# Nanobody substitutions against a STAS domain-containing protein

The target is a STAS domain-containing protein from *Planobispora rosea*.

Target sequence: MHRRTSPVRRFAVRSDLTAVVLDAAGVPFCDSVGLSALIGVLKQSQAAHKRLALSGVHGTLARLLALTGLAQAFEIHDDVQQAIQAIQAAGSGA

Starting nanobody, numbered sequentially along the chain: DVQLQESGGGLVQAGGSLRLSCAASGSILSLLSIGWWRQAPGKEREFVARIVSASYTQLADSVKGRFTISIDSAENTLALQMNRLKPEDTAVYYCFALNDSRYWGQGTQVTVSS

Predicted starting complex, target first:
Amino acid sequence: MHRRTSPVRRFAVRSDLTAVVLDAAGVPFCDSVGLSALIGVLKQSQAAHKRLALSGVHGTLARLLALTGLAQAFEIHDDVQQAIQAIQAAGSGA
Amino acid sequence: DVQLQESGGGLVQAGGSLRLSCAASGSILSLLSIGWWRQAPGKEREFVARIVSASYTQLADSVKGRFTISIDSAENTLALQMNRLKPEDTAVYYCFALNDSRYWGQGTQVTVSS
């Protein structure tokens, strides 16, 4: 008997209007539907000329990105603070 | 399908410079990622540099400050400017693109003599 469980997907956005951080630390499970949604967010950020960074990628999301090779499409940091610091470092030169 | 063609490899003395180019069959700006990897004899292919979605470039720690990656949208080419080359930079350099799948060029040899 196959029982479906609802994956919990959580996105946290911290930005000025030019950058978005998605915090995946609270996302214990991700499937192909979740990955497709993440690619959709990436394409929306490209169209809006906004920088997108992921943080806290782990568990099944990390496995899925590695298996598909799609990790190469994303800016990935260990945690939210490192992602914010990377974004702020790029802006401080202006 | 994305077709990639590298050029600009060759023999150069240590401390010298070389510029690699990668021509793509479709618009480079429509790709999810484009970049360079390299493979030295007897070693696994390793990351060198990539451009991700509009505003993010990443370089491997071993090449930061020496290499620069850029897109020429008018020529639809990816470039890798390699300065202060070292013998350990000797490798076959591959253009890499990510879209609906992963795409690789055939590679261009870079040889840095001491």

All structures and binding effects here are computed, not measured.

## Step 1: Arg102 to Gln

The binder's Arg102, in CDR3, only grazes the target's Gly69. The predicted effect of Arg102 to Gln on binding is neutral. Gln brushes the target's Thr68 and Gly69, suggesting that a fairly long side chain serves here without a charge. Arg stays.

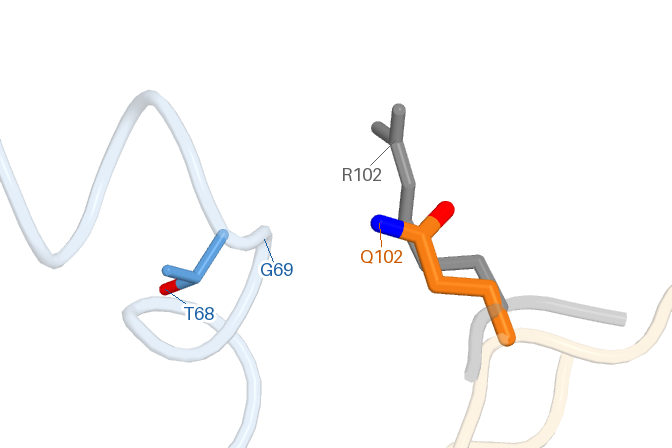
Arg102 to Gln near the target's Thr68 and Gly69, with the old side chain gray, the new one orange and target residues blue. Each close-up shows one of several predicted models, with close polar atoms joined by dashes; a bond that most other predictions lack is treated as absent in the text.

## Step 2: Ser53 to Asp

Ser53, in CDR2, lightly touches the target's Gln46. With Asp in its place, the binder is predicted to hold the target less firmly. No reliable bound arrangement emerges, perhaps because this spot cannot accommodate a charged group. Ser stays.

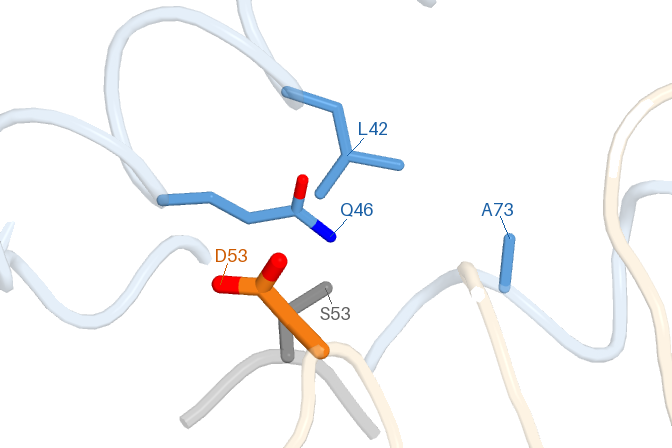
Ser53 to Asp, overlaid on the earlier pose, with the target's Leu42, Gln46 and Ala73.

## Step 3: Tyr56 to Asn

Tyr56, in CDR2, lies against the target's Arg51 and Glu75. Modelled binding worsens sharply with Asn, and the binder's placement becomes uncertain. A small amide probably cannot replace the broad surface of an aromatic ring. Tyr is retained.

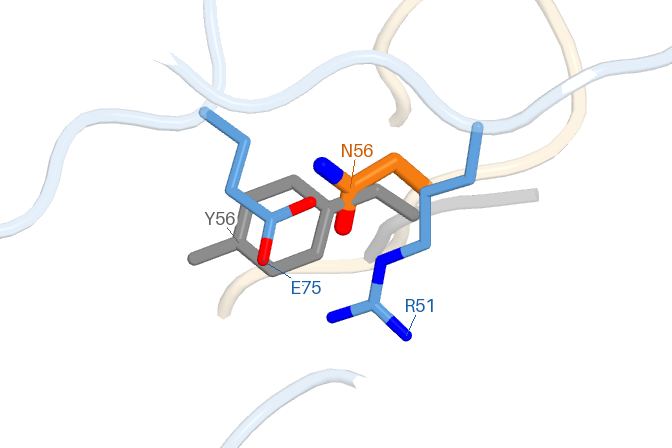
Tyr56 to Asn, overlaid on the earlier pose, with the target's Arg51 and Glu75.

## Step 4: Val52 to Ser

Val52, in CDR2, rests against the target's Phe74. After Val52 to Ser, the computed interface is plausibly more stable. Ser hydrogen-bonds to the backbone of the target's Gln72 and contacts Ala73. Elsewhere, the backbones of binder Leu29 and Leu31 gain hydrogen bonds to the target's Gln46, and binder Ser33 settles against Gln72. A smaller, polar residue may let both loops seat better. This becomes the best design so far.

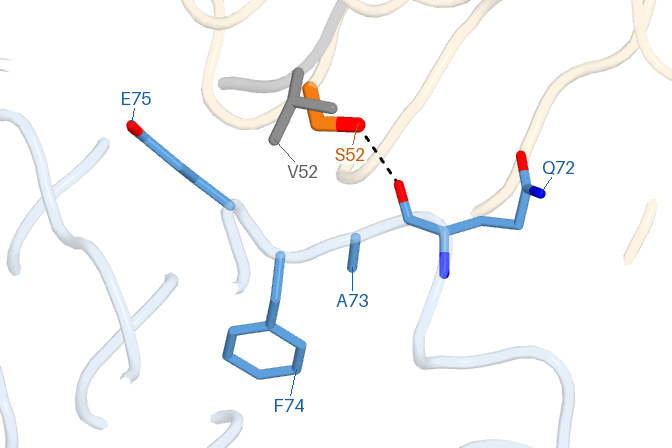
Val52 to Ser beside the target's Gln72, Ala73, Phe74 and Glu75.

## Step 5: Arg50 to Ser

Arg50, in CDR2, lies along the target's Gln72 and hydrogen-bonds to the backbone at Gln72 and Phe74. Should the binder carry Ser here, its affinity is expected to fall steeply. Ser keeps only the Gln72 bond. Binder Gln58 also bonds to that backbone, but Ser52 no longer does, and CDR1 contacts shift. Arginine's reach and multiple donors probably let it bridge both target residues, and it stays.

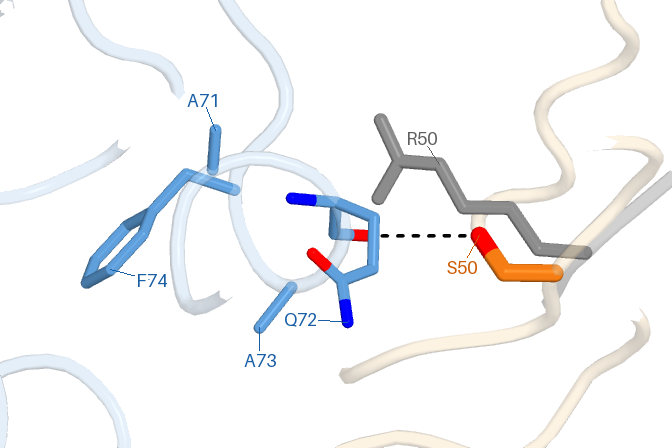
Arg50 to Ser beside the target's Ala71, Gln72, Ala73 and Phe74.

## Step 6: Ser30 to Leu

Ser30, in CDR1, sits at the fringe of the target's Gln46. It is changed to Leu, and the predicted outcome for binding is essentially no change. Leu makes equally faint contact, so its extra hydrophobic surface probably goes unused. Ser remains.

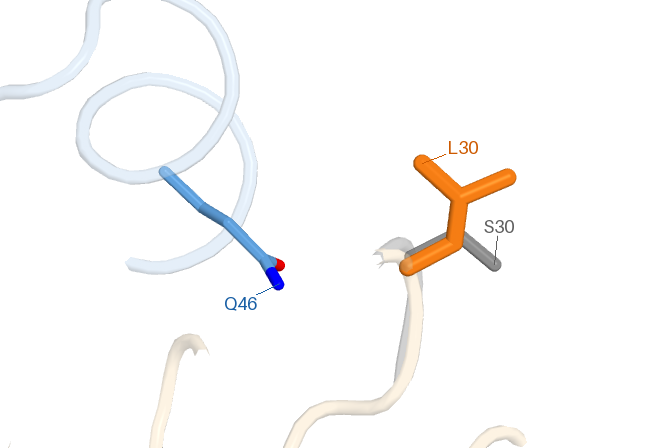
Ser30 to Leu near the target's Gln46.

## Step 7: Ser53 to Asp, with Ser52 present

In the best design so far, Ser53 skims the target's Leu42, Gln46 and Ala73. The predicted effect of Asp on binding is strongly negative, again without a dependable bound arrangement. A carboxylate beside Leu42 and Ala73 would likely shed water without finding a positive partner. The substitution is dropped.

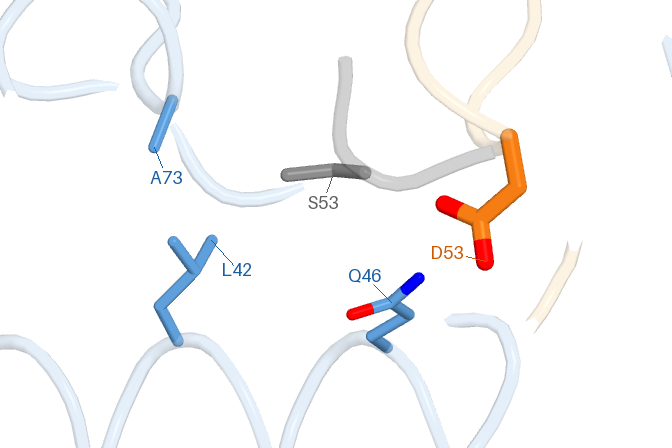
Ser53 to Asp in the Ser52 design, overlaid on the earlier pose, with the target's Leu42, Gln46 and Ala73.

## Step 8: Tyr56 to Phe

Tyr56 now leans on the target's Glu75. With Phe there, the binder is modelled as holding the target about as firmly. Phe preserves the contact, which, together with the Asn result, suggests that the ring matters and the hydroxyl is dispensable. Tyr stays.

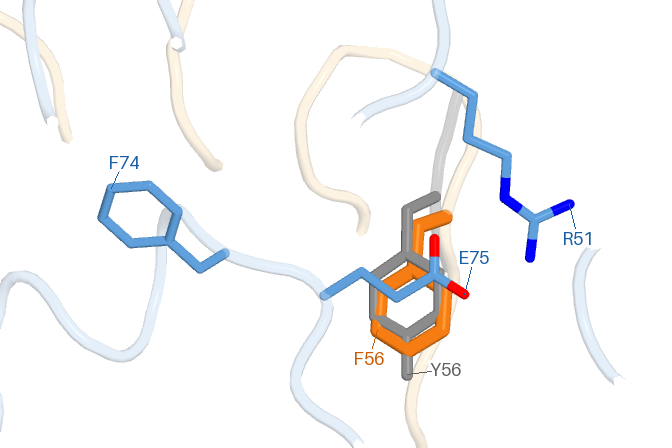
Tyr56 to Phe beside the target's Arg51, Phe74 and Glu75.

## Step 9: Leu32 to Ile

Leu32, in CDR1, nestles against the target's helical residues Leu42, Lys43 and Ala73. Its isomer Ile greatly worsens predicted binding, and the complex cannot be modelled with confidence. Ile is similarly hydrophobic but branches nearer the backbone, so shape is the likely problem. Leu is kept.

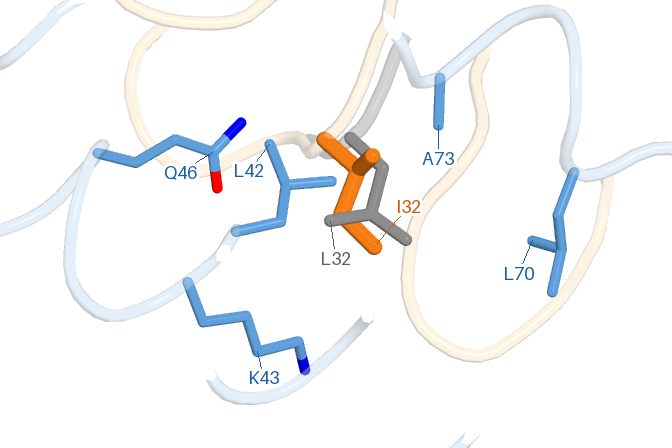
Leu32 to Ile among the target's Leu42, Lys43, Gln46, Leu70 and Ala73.

## Step 10: Ser33 to Tyr

Ser33, in CDR1, touches the target's Gln72 and hydrogen-bonds to its backbone. After Ser33 to Tyr, the computed interface is plausibly much less stable. Tyr contacts Gln72 and Ala73 but loses the bond. Binder Arg50 and Leu29 lose their bonds to the target's Phe74 and Gln46, respectively, and Leu32 leaves Ala73. New bonds, from binder Leu32 to Gln46 and Asn99 to Lys43, apparently do not compensate. The ring probably crowds a spot suited to a small donor, and Ser stays.

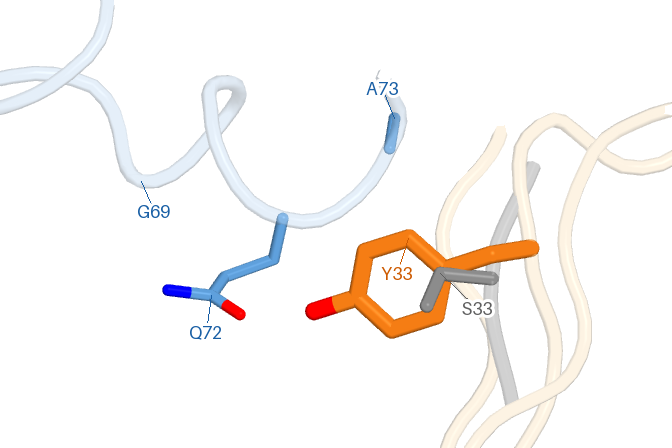
Ser33 to Tyr beside the target's Gly69, Gln72 and Ala73.

## Step 11: Leu98 to Ile

Leu98, in CDR3, sits against the target's Leu70, Gln72 and Ala73. Should the binder carry Ile here, its affinity is expected to rise. Ile touches the same residues, while binder Ser33 loses its packing with Gln72, and Ser52 loses its Gln72 bond and Ala73 packing. These contacts do not explain the gain, though Ile may fit the patch better. This is now the best design so far.

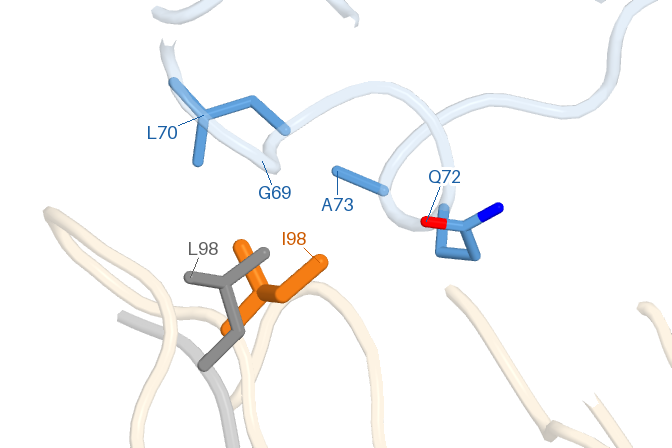
Leu98 to Ile beside the target's Gly69, Leu70, Gln72 and Ala73.

## Step 12: Leu31 to Arg

Leu31, in CDR1, hydrogen-bonds through its backbone to the target's Gln46. It is changed to Arg, and the predicted outcome for binding is a decline. The backbone bond survives, so the contacts leave the cause unclear. Leu remains.

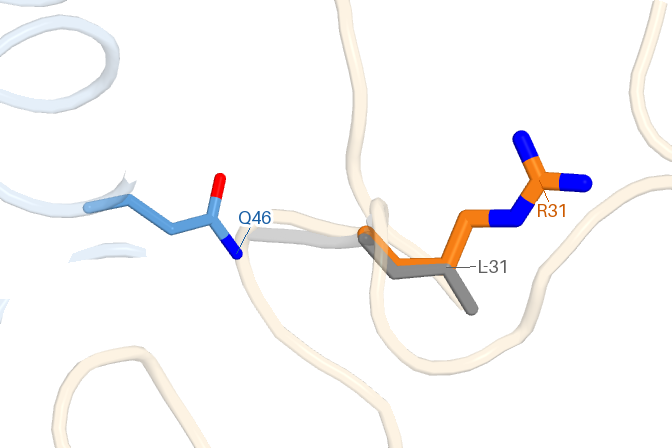
Leu31 to Arg near the target's Gln46.

## Step 13: Arg102 to Ser

Arg102 now rests against the target's Gly69. The predicted effect of Ser on binding is strongly negative. Ser scarcely reaches Gly69. Since Gln was tolerated, though in an earlier design, length may matter more than charge. Arg is retained.

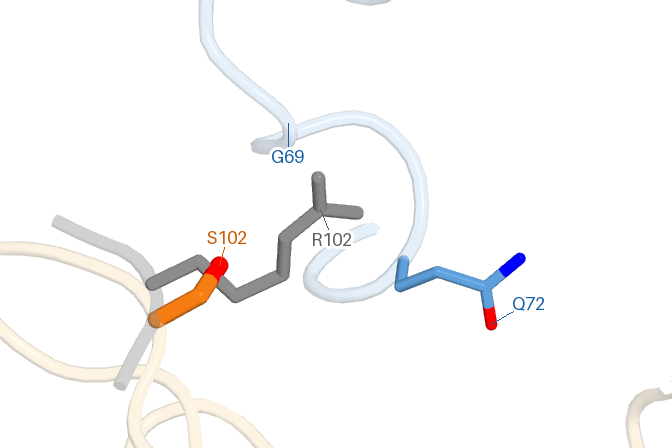
Arg102 to Ser near the target's Gly69 and Gln72.

## Step 14: Ser101 to Ile

Ser101, in CDR3, makes only glancing contact with the target's Leu70. With Ile there, the binder is predicted to hold the target more firmly. A nonpolar side chain could suit a leucine neighbor, but the contact stays faint and does not account for the gain. Ile101 joins the best design so far.

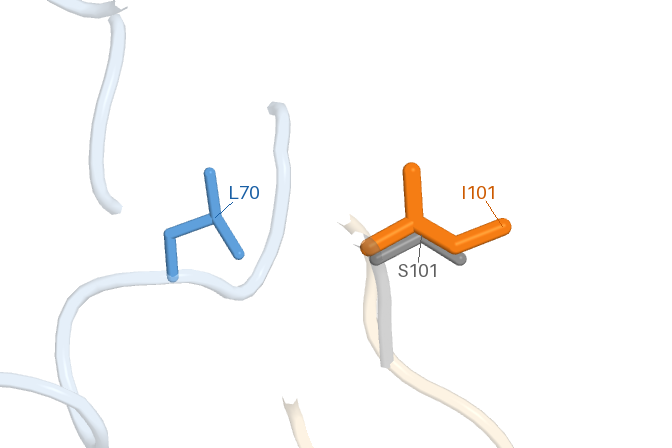
Ser101 to Ile near the target's Leu70.

## Step 15: Ser52 to Val

Ser52 now only brushes the target's Gln72 and Ala73. Restoring Val worsens modelled binding. Val grazes those residues and Glu75, and binder Leu29 regains its bond to the target's Gln46. However, binder Ala54, Ile98 and Arg102 lose their packing with the target's Arg51, Leu70 and Gly69, respectively. Ser is favored even without its hydrogen bond, suggesting that its small size helps other residues seat. It stays.

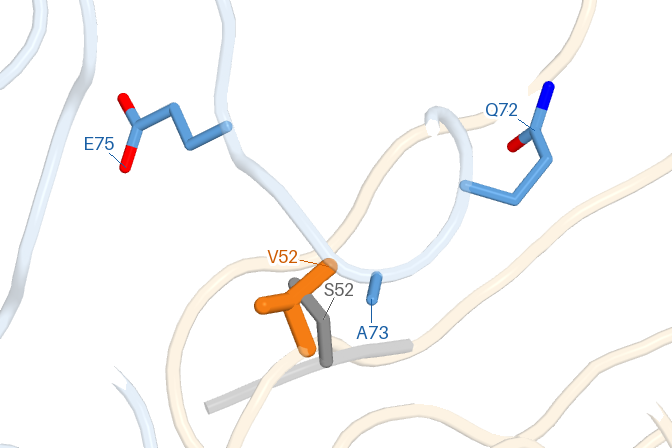
Ser52 to Val beside the target's Gln72, Ala73 and Glu75.

## Step 16: Ser33 to Asp

Ser33 still hydrogen-bonds to the backbone of the target's Gln72. After Ser33 to Asp, the computed interface is plausibly far less stable, and no trustworthy placement is found. Charged Asp cannot donate a hydrogen bond as Ser does, so, like Tyr, it probably disrupts this close approach. Ser is kept.

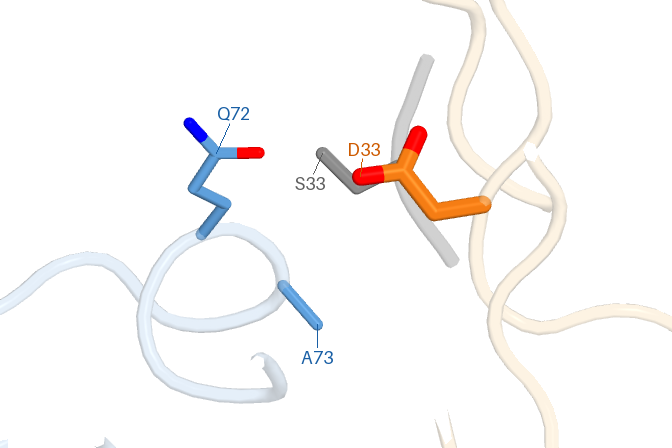
Ser33 to Asp beside the target's Gln72 and Ala73.

## The best design and what the target wants

The best design carries Val52 to Ser, Leu98 to Ile and Ser101 to Ile. Its interface is modelled with confidence, and its predicted binding is far better than that of the starting nanobody.

Final sequence: DVQLQESGGGLVQAGGSLRLSCAASGSILSLLSIGWWRQAPGKEREFVARISSASYTQLADSVKGRFTISIDSAENTLALQMNRLKPEDTAVYYCFAINDIRYWGQGTQVTVSS

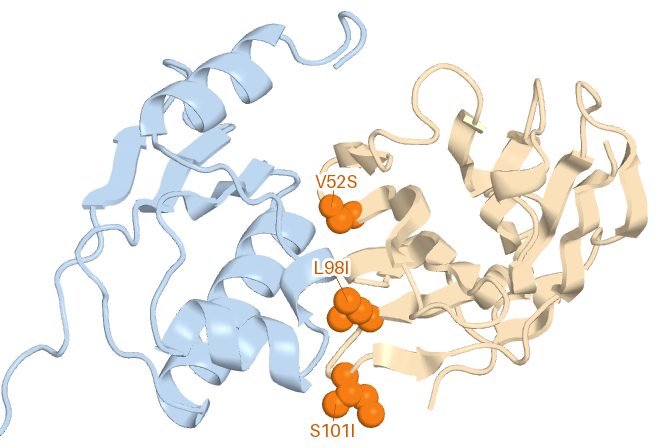
The final complex, with the target pale blue, the binder pale orange and side chains that differ from the start as orange spheres.

The predictions favor an interface built around the target's Gln72. Binder Arg50 supplies long-reaching hydrogen bonds to the Gln72 and Phe74 backbone, and Ser33 supplies a small donor close to Gln72. Binder Trp37, Phe47 and Phe96 surround Gln72 with aromatic surface, while Asp100 forms a salt bridge with the target's Lys43, although none of these four was varied.

On the target's helices, the predictions favor hydrophobic side chains of particular shapes: binder Leu32 against Ile39, Leu42 and Lys43, and binder Ile98 against Leu70, Gln72 and Ala73. They also favor Ser at binder positions 52 and 53, an aromatic ring at 56, a long side chain at 102 and, for less clear reasons, Leu at 31 and Ile at 101. Position 30 accepts Ser or Leu.

The changes they disfavor in the binder are Asp at 33 or 53, a bulky ring at 33, branching near the backbone at 32 or 52, Arg at 31, and short side chains at 50, 56 or 102.